# Nanobody variants against a Bacteroidota 3-hydroxyacyl-CoA dehydrogenase

Target, 3-hydroxyacyl-CoA dehydrogenase from Bacteroidota: MNIAAKGQPNQIEELRALISNHPILPFKINEIDSYDIIFDLDFDDTPEQIQHYIDLKGKLIVVGAVKVQLEEILAEVGTMPSSTIIGMNALPTFINRSLMECCALNEYDVAIANEKLKAIGIETRFVASRVGLVTPRIVCMIINEAYFTVQEGTASREDIDLGMKLGTAYPKGPFEWSQEIGLEHVYETLEALYQDTKDERYKICPLLKTEYLKGFISPAP

Starting nanobody, numbered sequentially along the chain: QVQLVESGGGLVQAGGTLKLSCAASGSIRYFRYMAWYRQAPGKQRELVASISRFGSTDYADSVKGRFTISKDNAENTLYLRMNSLKPEDTAVYYCKAARYGDGERLDYWGQGTQVTVSS

In silico complex, binder last:
Amino acid sequence: MNIAAKGQPNQIEELRALISNHPILPFKINEIDSYDIIFDLDFDDTPEQIQHYIDLKGKLIVVGAVKVQLEEILAEVGTMPSSTIIGMNALPTFINRSLMECCALNEYDVAIANEKLKAIGIETRFVASRVGLVTPRIVCMIINEAYFTVQEGTASREDIDLGMKLGTAYPKGPFEWSQEIGLEHVYETLEALYQDTKDERYKICPLLKTEYLKGFISPAP
Amino acid sequence: QVQLVESGGGLVQAGGTLKLSCAASGSIRYFRYMAWYRQAPGKQRELVASISRFGSTDYADSVKGRFTISKDNAENTLYLRMNSLKPEDTAVYYCKAARYGDGERLDYWGQGTQVTVSS
Repeated sequence: MNIAAKGQPNQIEELRALISNHPILPFKINEIDSYDIIFDLDFDDTPEQIQHYIDLKGKLIVVGAVKVQLEEILAEVGTMPSSTIIGMNALPTFINRSLMECCALNEYDVAIANEKLKAIGIETRFVASRVGLVTPRIVCMIINEAYFTVQEGTASREDIDLGMKLGTAYPKGPFEWSQEIGLEHVYETLEALYQDTKDERYKICPLLKTEYLKGFISPAP
Repeated sequence: QVQLVESGGGLVQAGGTLKLSCAASGSIRYFRYMAWYRQAPGKQRELVASISRFGSTDYADSVKGRFTISKDNAENTLYLRMNSLKPEDTAVYYCKAARYGDGERLDYWGQGTQVTVSS
């Protein structure tokens, strides 16, 4: 079984740790027909990659689909894929977990994906195919609330992280987790949730937005 | 490889209006960030306005209320509508876009379009 992956180095490292008993090939487009399972872990940032997968046959393609809805991407293509394509929570920190959060178009894809992923040691949980899935939606909202708490002057970042870890047994404080996910992924997940729902509950803290934008300020050439 | 081409610059009298366009050679729908920068002679390039992938905008204080950034995903074009132009807006205006590819951020710049505002 030939398994290939593409994504950010930290995402690839997490996947290798998760399925350490199976070699993971670097993804190469000119070898795409040789792969049985393809992990596109940064698909959320490059969804046009769907064009490489739509006509493949007999493969399992697992794509990061937190910021995009798989159905919307496929509707824009206009045809159903010839292989099984499923979504996953591939945000950094969420890949090397005992349970992979996934979504699928239909029950046949769920059954195929479960069989193939279990064969390589991955346990899955399928949720509805919605922007944000479940875990990234909730974690990003907790991070957003932590930013509001700092902006309002209630506590420092350090005190909030400490309080969340010690007071609630959270595995990571919200600011340290935001750093490990990448602030750009947190911001873009929240923005995608707002666009998908038009619900004001996903209003992004101005401080969080400002920090996100600073990441694009380039030095003068 | 995406190419960005600016147009719409020129000479205009103070108080006038210009609309800049930045045409991309490929899809802009999933670019993480697009922006207009400007550089006056002898000065550093500065951010004028930005728009996120999902449409959230930001503006430099010097242009708030006068300039409007927008994009058209169907036409793969970024716009800057500039109203109430002042001589201090005179600069070369550059289009910037940023996206991810193969786990890295890729930045693209246009070659610039001159805007000159006469008093």

All structures and binding effects described here are computed, not measured.

## F54W and S56F

With F54W and S56F together in CDR2, predicted binding is much weaker than for the starting design, the first parent. There, F54 rests against target E188, E191, A192 and Q195, while S56 hydrogen bonds to target Y187, E191 and K209. The variant has no reliable pose. Added bulk or the lost serine hydroxyl could be responsible, and the parent stays.

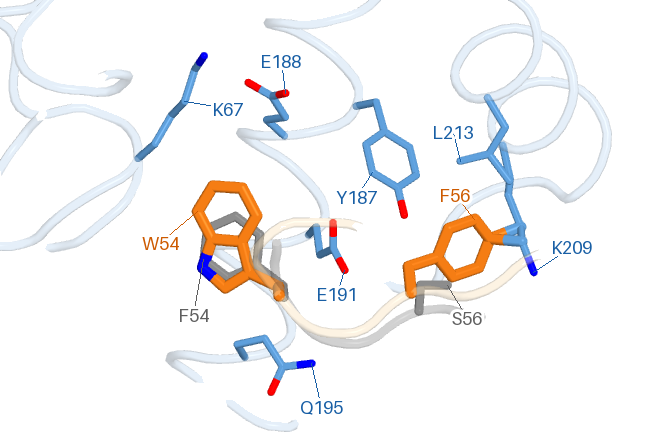
F54W and S56F near target E188, E191 and K209, with old side chains gray, new ones orange and target residues blue. These views use one predicted model apiece and draw its polar contacts as dashes; some don't hold up in repeat predictions, and the text doesn't count them.

## F54R

F54R alone also lowers predicted affinity sharply, and the model cannot place the binder with confidence. Arginine might seem suited to target E188 and E191, but the parent lays a ring along this helical surface. That packing probably matters more than an opposite charge.

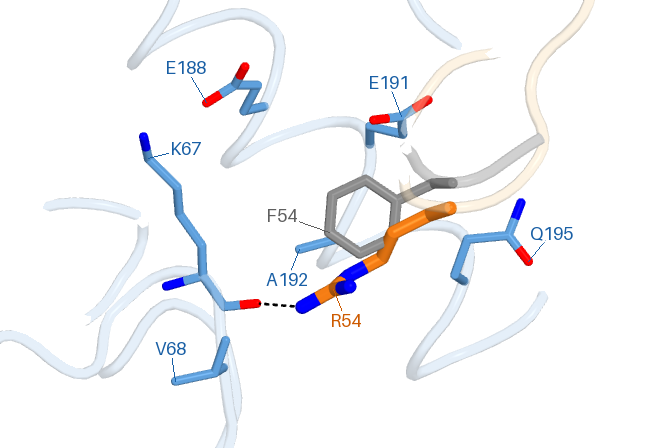
F54R beside target E188, E191, A192 and Q195.

## Y30L

The CDR1 replacement Y30L underperforms badly in silico. The parent's tyrosine lies against target P47 and hydrogen bonds to target E76. Leucine has neither the flat ring that suits a proline nor the hydroxyl, though without a dependable pose the two losses cannot be separated.

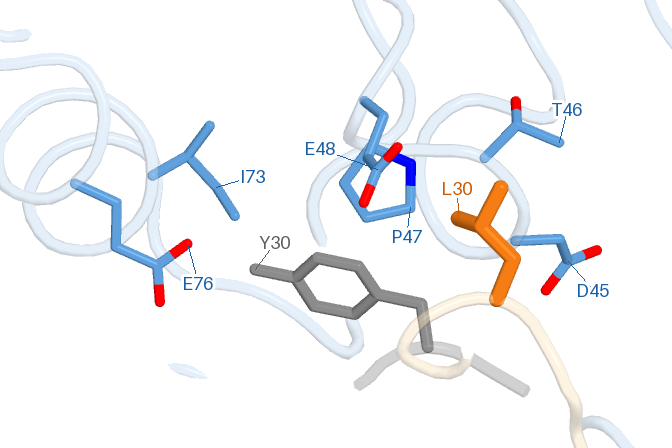
Y30L near target P47, I73 and E76.

## Y33H

Predicted affinity is essentially unchanged by Y33H in CDR1. Histidine packs against target F216 as tyrosine does, suggesting that a smaller aromatic ring can serve here. With no gain, the parent keeps Y33.

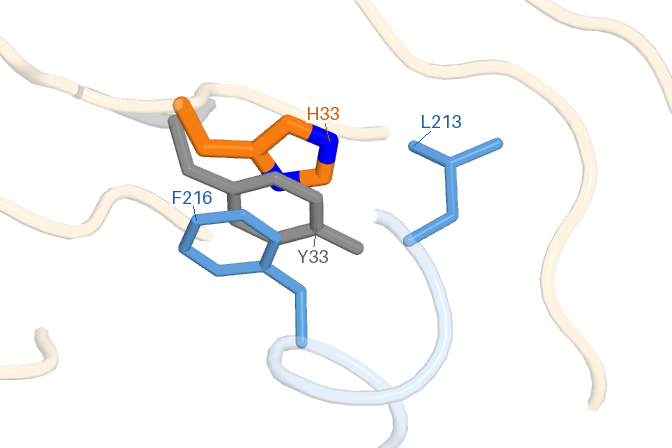
Y33H beside target L213 and F216.

## R32F and R99Q

Combining R32F in CDR1 with R99Q in CDR3 makes predicted binding far weaker. In the parent, R32 forms salt bridges with target D45 and E188, and R99 pairs with target E48. No convincing pose emerges. Removing both positive charges from an acidic surface is a plausible cause, but neither replacement is isolated.

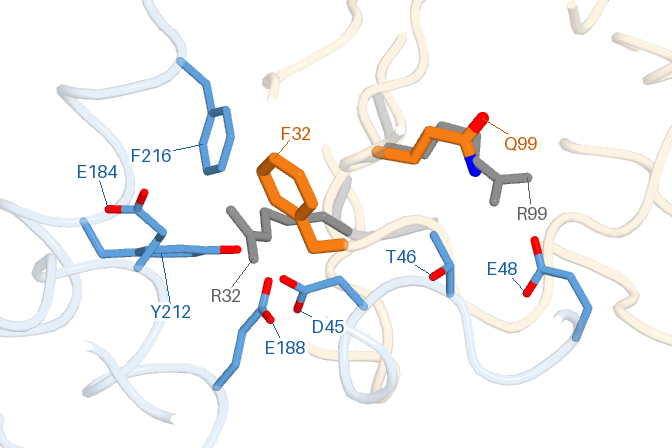
R32F and R99Q among target D45, E48, E188 and F216.

## Y100R and G101K

The CDR3 pair Y100R and G101K outperforms the parent by a wide margin in silico. R100 keeps the tyrosine's contact with target D45 and turns its hydrogen bond to target E184 into a salt bridge. K101 packs against target T46, which glycine only grazed.

Elsewhere, binder Y33 reaches target L213, R99 bonds to the target D45 backbone, and D102 pairs with target K6. Binder R32 loses its D45 salt bridge but also its proximity to the positive target K67, and framework Y37 loses a bond to the target F216 backbone. Added positive charge and fuller packing may both help. This variant becomes the parent.

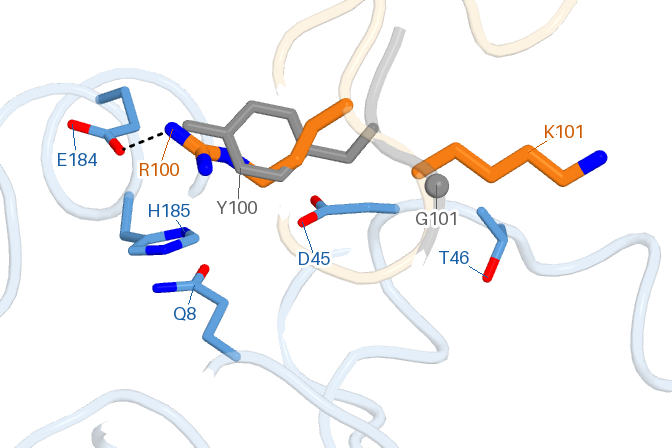
Y100R and G101K near target D45, T46 and E184.

## Y33N

Y33N gives much lower predicted affinity. Asparagine still touches target F216 but does not reach L213, and binder S56 loses its bond to target K209. Since histidine was tolerated in the earlier parent, this hydrophobic patch seems to favor an aromatic ring over a small amide.

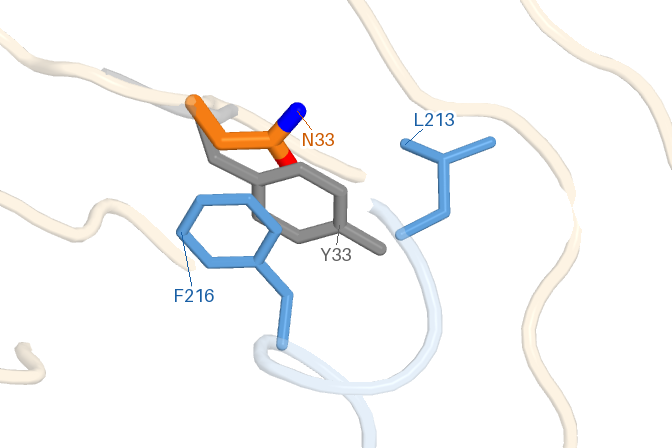
Y33N next to target L213 and F216.

## F54Y and R105S

Predicted binding is weaker with F54Y in CDR2 and R105S in CDR3. Y54 preserves the ring's packing and adds a hydrogen bond to the target K67 backbone. S105, however, makes no lasting contact, whereas arginine bonded to the target G215 backbone. Binder Y33 also loses target L213, among other shifts. The shortened side chain at 105 is a likely cost, though the pair leaves that unproven.

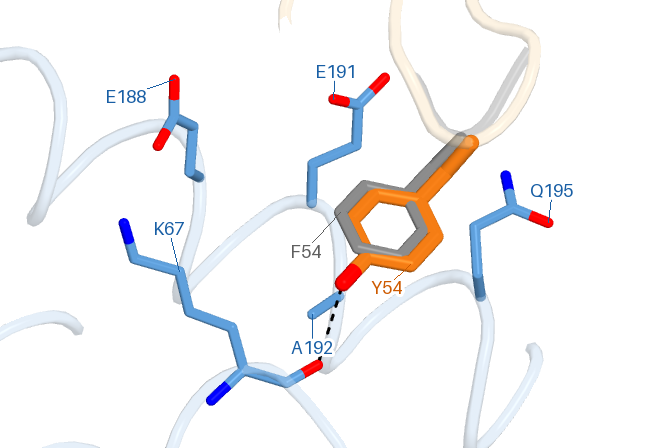
F54Y near target K67, E191, A192 and Q195.

## S52T

S52T in CDR2 raises predicted affinity and is carried into the next parent. Threonine retains serine's hydrogen bond to target E191, and the only other change is that binder R32 stops packing against target E188. The contacts do not explain the gain, although a branched side chain may hold the hydroxyl more steadily.

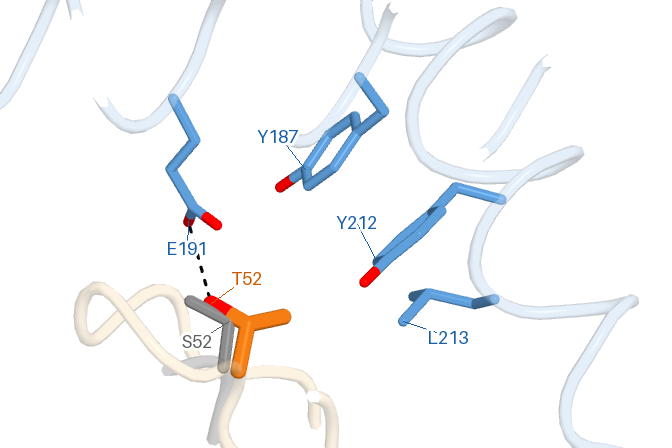
S52T beside target Y187, E191 and L213.

## R100L

R100L performs about as well as the parent in silico and is not adopted. Leucine keeps the packing against target D45 but gives up target Q8 and the E184 salt bridge, while binder R32 again sits near target K67. That salt bridge appears dispensable, so it is unlikely to explain the earlier gain from Y100R and G101K.

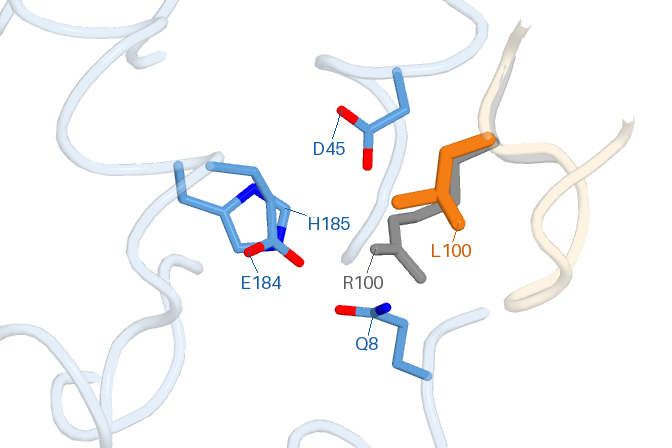
R100L near target Q8, D45 and E184.

## R32Y and A98V

Together, R32Y in CDR1 and A98V in CDR3 strengthen predicted binding. Y32 gives up arginine's salt bridge to target E188, but packs against E188 and D45 and hydrogen bonds to D45. V98 meets target F216 as alanine did, with more hydrophobic surface to offer.

Binder F54 now packs on target E188, and binder R100 switches its salt bridge from E184 to E188, coming close to target K67. Closer packing may account for the gain, but it cannot be assigned to either replacement. Both join the parent.

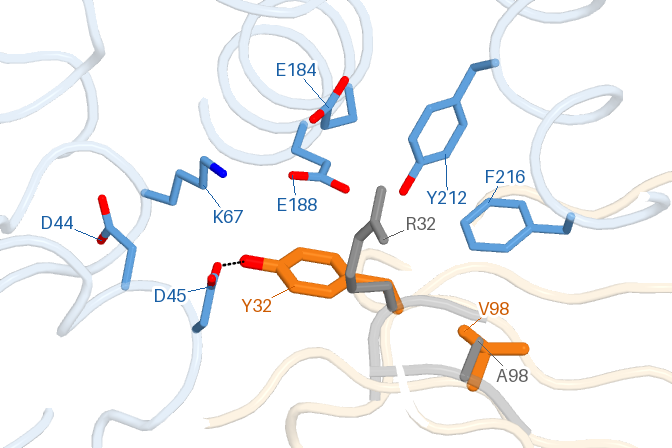
R32Y and A98V among target D45, E188 and F216.

## S56W

On its own, S56W lowers predicted affinity. The parent's serine hydrogen bonds to target K209 and, through both side chain and backbone, to target E191. Tryptophan keeps a bond to E191 and packs against E191, Y194 and K209, but the backbone bond to E191 and the bond to K209 disappear. Binder T57 also loses its backbone bond to K209. The large ring probably holds CDR2 away from its close polar fit.

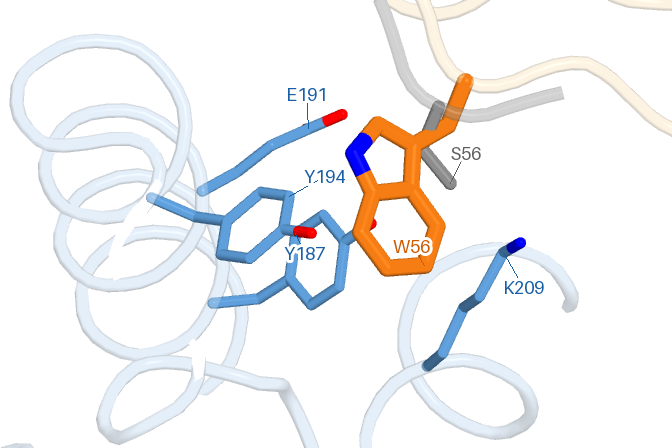
S56W near target E191, Y194 and K209.

## R29S and R53I

The variant with R29S in CDR1 and R53I in CDR2 underperforms severely in silico, and its pose is uncertain. In the parent, R29 forms a salt bridge with target E76 and R53 hydrogen bonds to the target D44 backbone. Serine is short and uncharged, and isoleucine's side chain cannot donate a hydrogen bond, so either loss could matter.

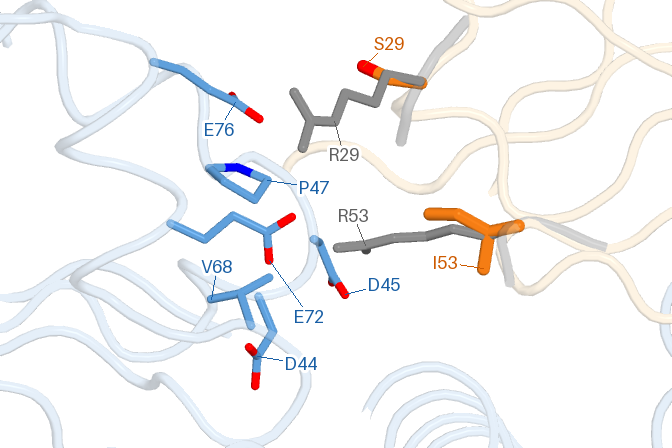
R29S and R53I, overlaid on the parent's pose, near target D44, E72 and E76.

## R29Y and S56W

Predicted affinity is lower when R29Y accompanies S56W. Y29 trades the target E76 salt bridge for a hydrogen bond to E72, and W56 packs against target E191 and K209 without serine's bonds. Binder Y30 gains target V68 and I73, but Y32 shifts from target D45 to the D44 backbone, which R53 releases. S56W already underperforms alone, so R29Y offers no rescue and its own effect is unclear.

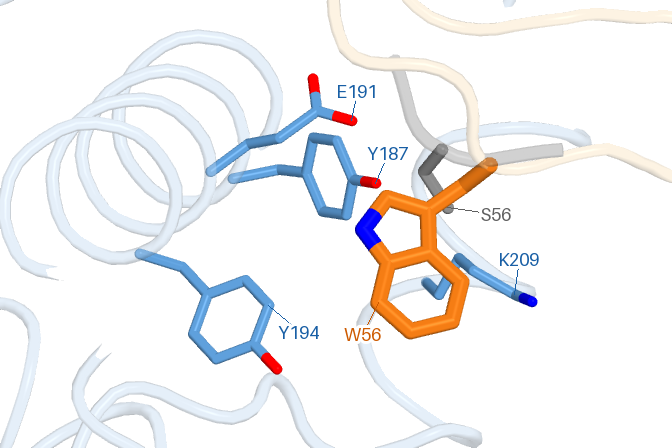
S56W beside target Y187, E191, Y194 and K209.

## R53I

R53I by itself makes predicted binding much weaker, again with no trustworthy pose. It is therefore sufficient for a loss like that seen with R29S alongside it. Arginine's bond to the target D44 backbone, and perhaps its charge beside D44 and D45, appear important to seating the binder.

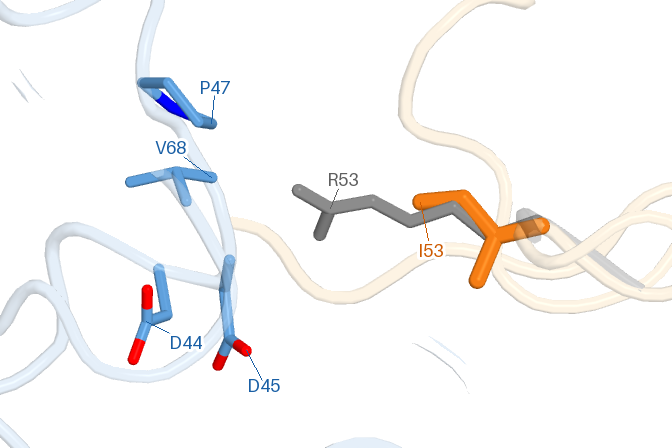
R53I, overlaid on the parent's pose, near target D44, D45 and P47.

## R105L

R105L underperforms the parent in silico. Arginine here hydrogen bonds to the backbones of target G215, F216 and S218 and lies against F216 and A220. Leucine holds no stable contact, and binder F54 loses target E188. As with serine earlier, the side chain seems to lack the reach and donor groups that this stretch of backbone favors.

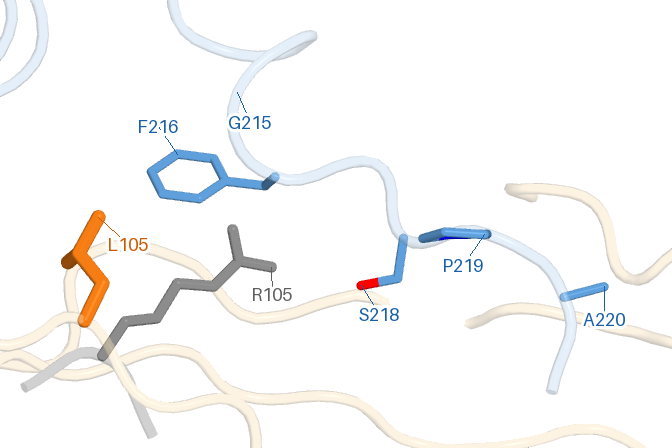
R105L near target G215, F216, S218 and A220.

## Y32F and S56K

Predicted affinity falls steeply with Y32F and S56K. F32 stays against target E188 but loses both the hydrogen bond and the packing with D45. K56 merely rests against target E191, forming no salt bridge and none of serine's hydrogen bonds, and it puts a positive charge near target K209. Both replacements remove a bonding hydroxyl, so both may contribute.

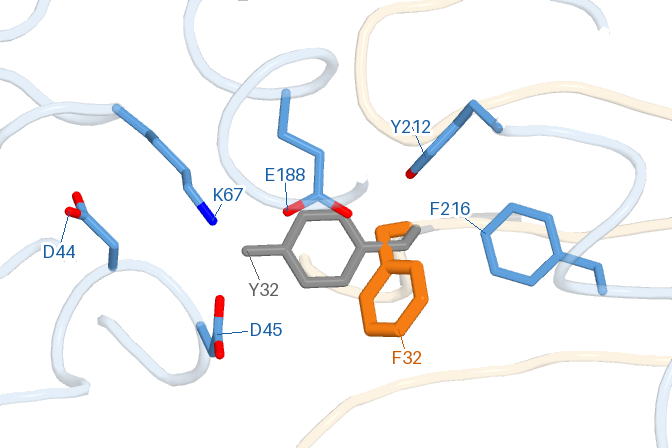
Y32F among target D44, D45, E188 and F216.

## S56H and R99H

With S56H and R99H, predicted binding is weaker. H56 packs against target E191 without serine's bonds to E191 and K209. H99, shorter than arginine and mostly neutral, loses the salt bridge to target E48 and only brushes D45, T46 and E48. Either change could explain the decline, and the parent stays.

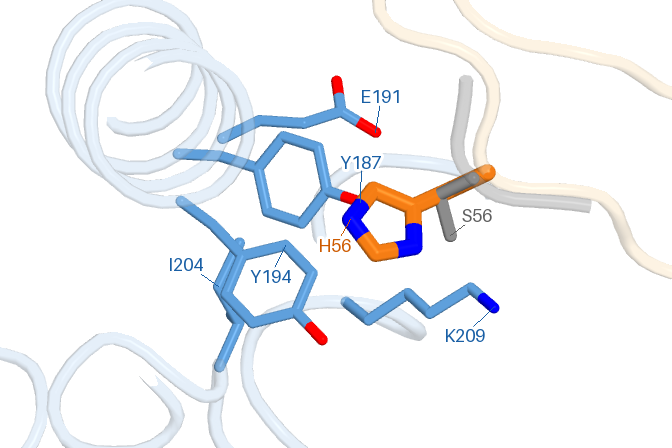
S56H near target Y187, E191 and K209.

## What the target favors

The best design carries R32Y, S52T, A98V, Y100R and G101K. Its predicted binding is much stronger than that of the starting nanobody, and its interface is modelled with confidence.

Final sequence: QVQLVESGGGLVQAGGTLKLSCAASGSIRYFYYMAWYRQAPGKQRELVASITRFGSTDYADSVKGRFTISKDNAENTLYLRMNSLKPEDTAVYYCKAVRRKDGERLDYWGQGTQVTVSS

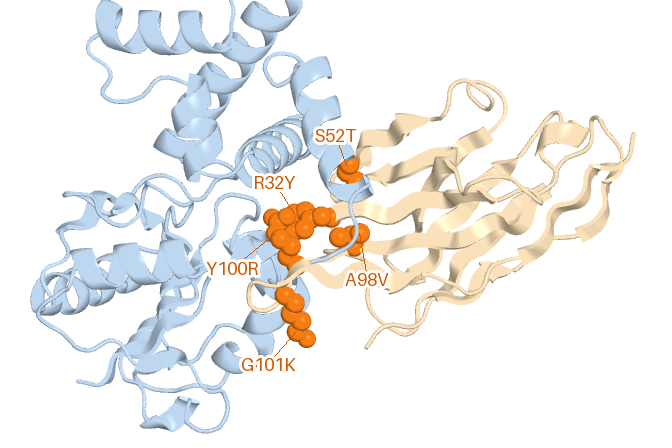
The final complex, with the target pale blue, the binder pale orange and side chains that differ from the start as orange spheres.

The predictions favor aromatic rings at binder Y30 against target P47, Y33 against L213 and F216, and F54 along the helix from E188 to Q195. Histidine is tolerated at 33 in the starting design. Y32, bonding to target D45, and V98, against target F216, are favored as a pair.

Around target E191 and K209, the predictions favor small hydroxyl side chains, T52 and S56. Arginine is preferred at binder 53 and 105, where it bonds to the target backbone. The salt bridges from R29 to target E76 and from R99 to target E48 look worth keeping, though neither is tested alone. R100 and K101 help together, but position 100 also accepts leucine in the parent that still has R32.

The predictions argue against enlarging position 56, swapping the rings at 30, 33 or 54 for non-aromatic side chains, and putting aliphatic residues at 53 or 105. Although this surface is acidic, extra positive charge does not appear to compensate for lost ring packing or hydrogen bonds.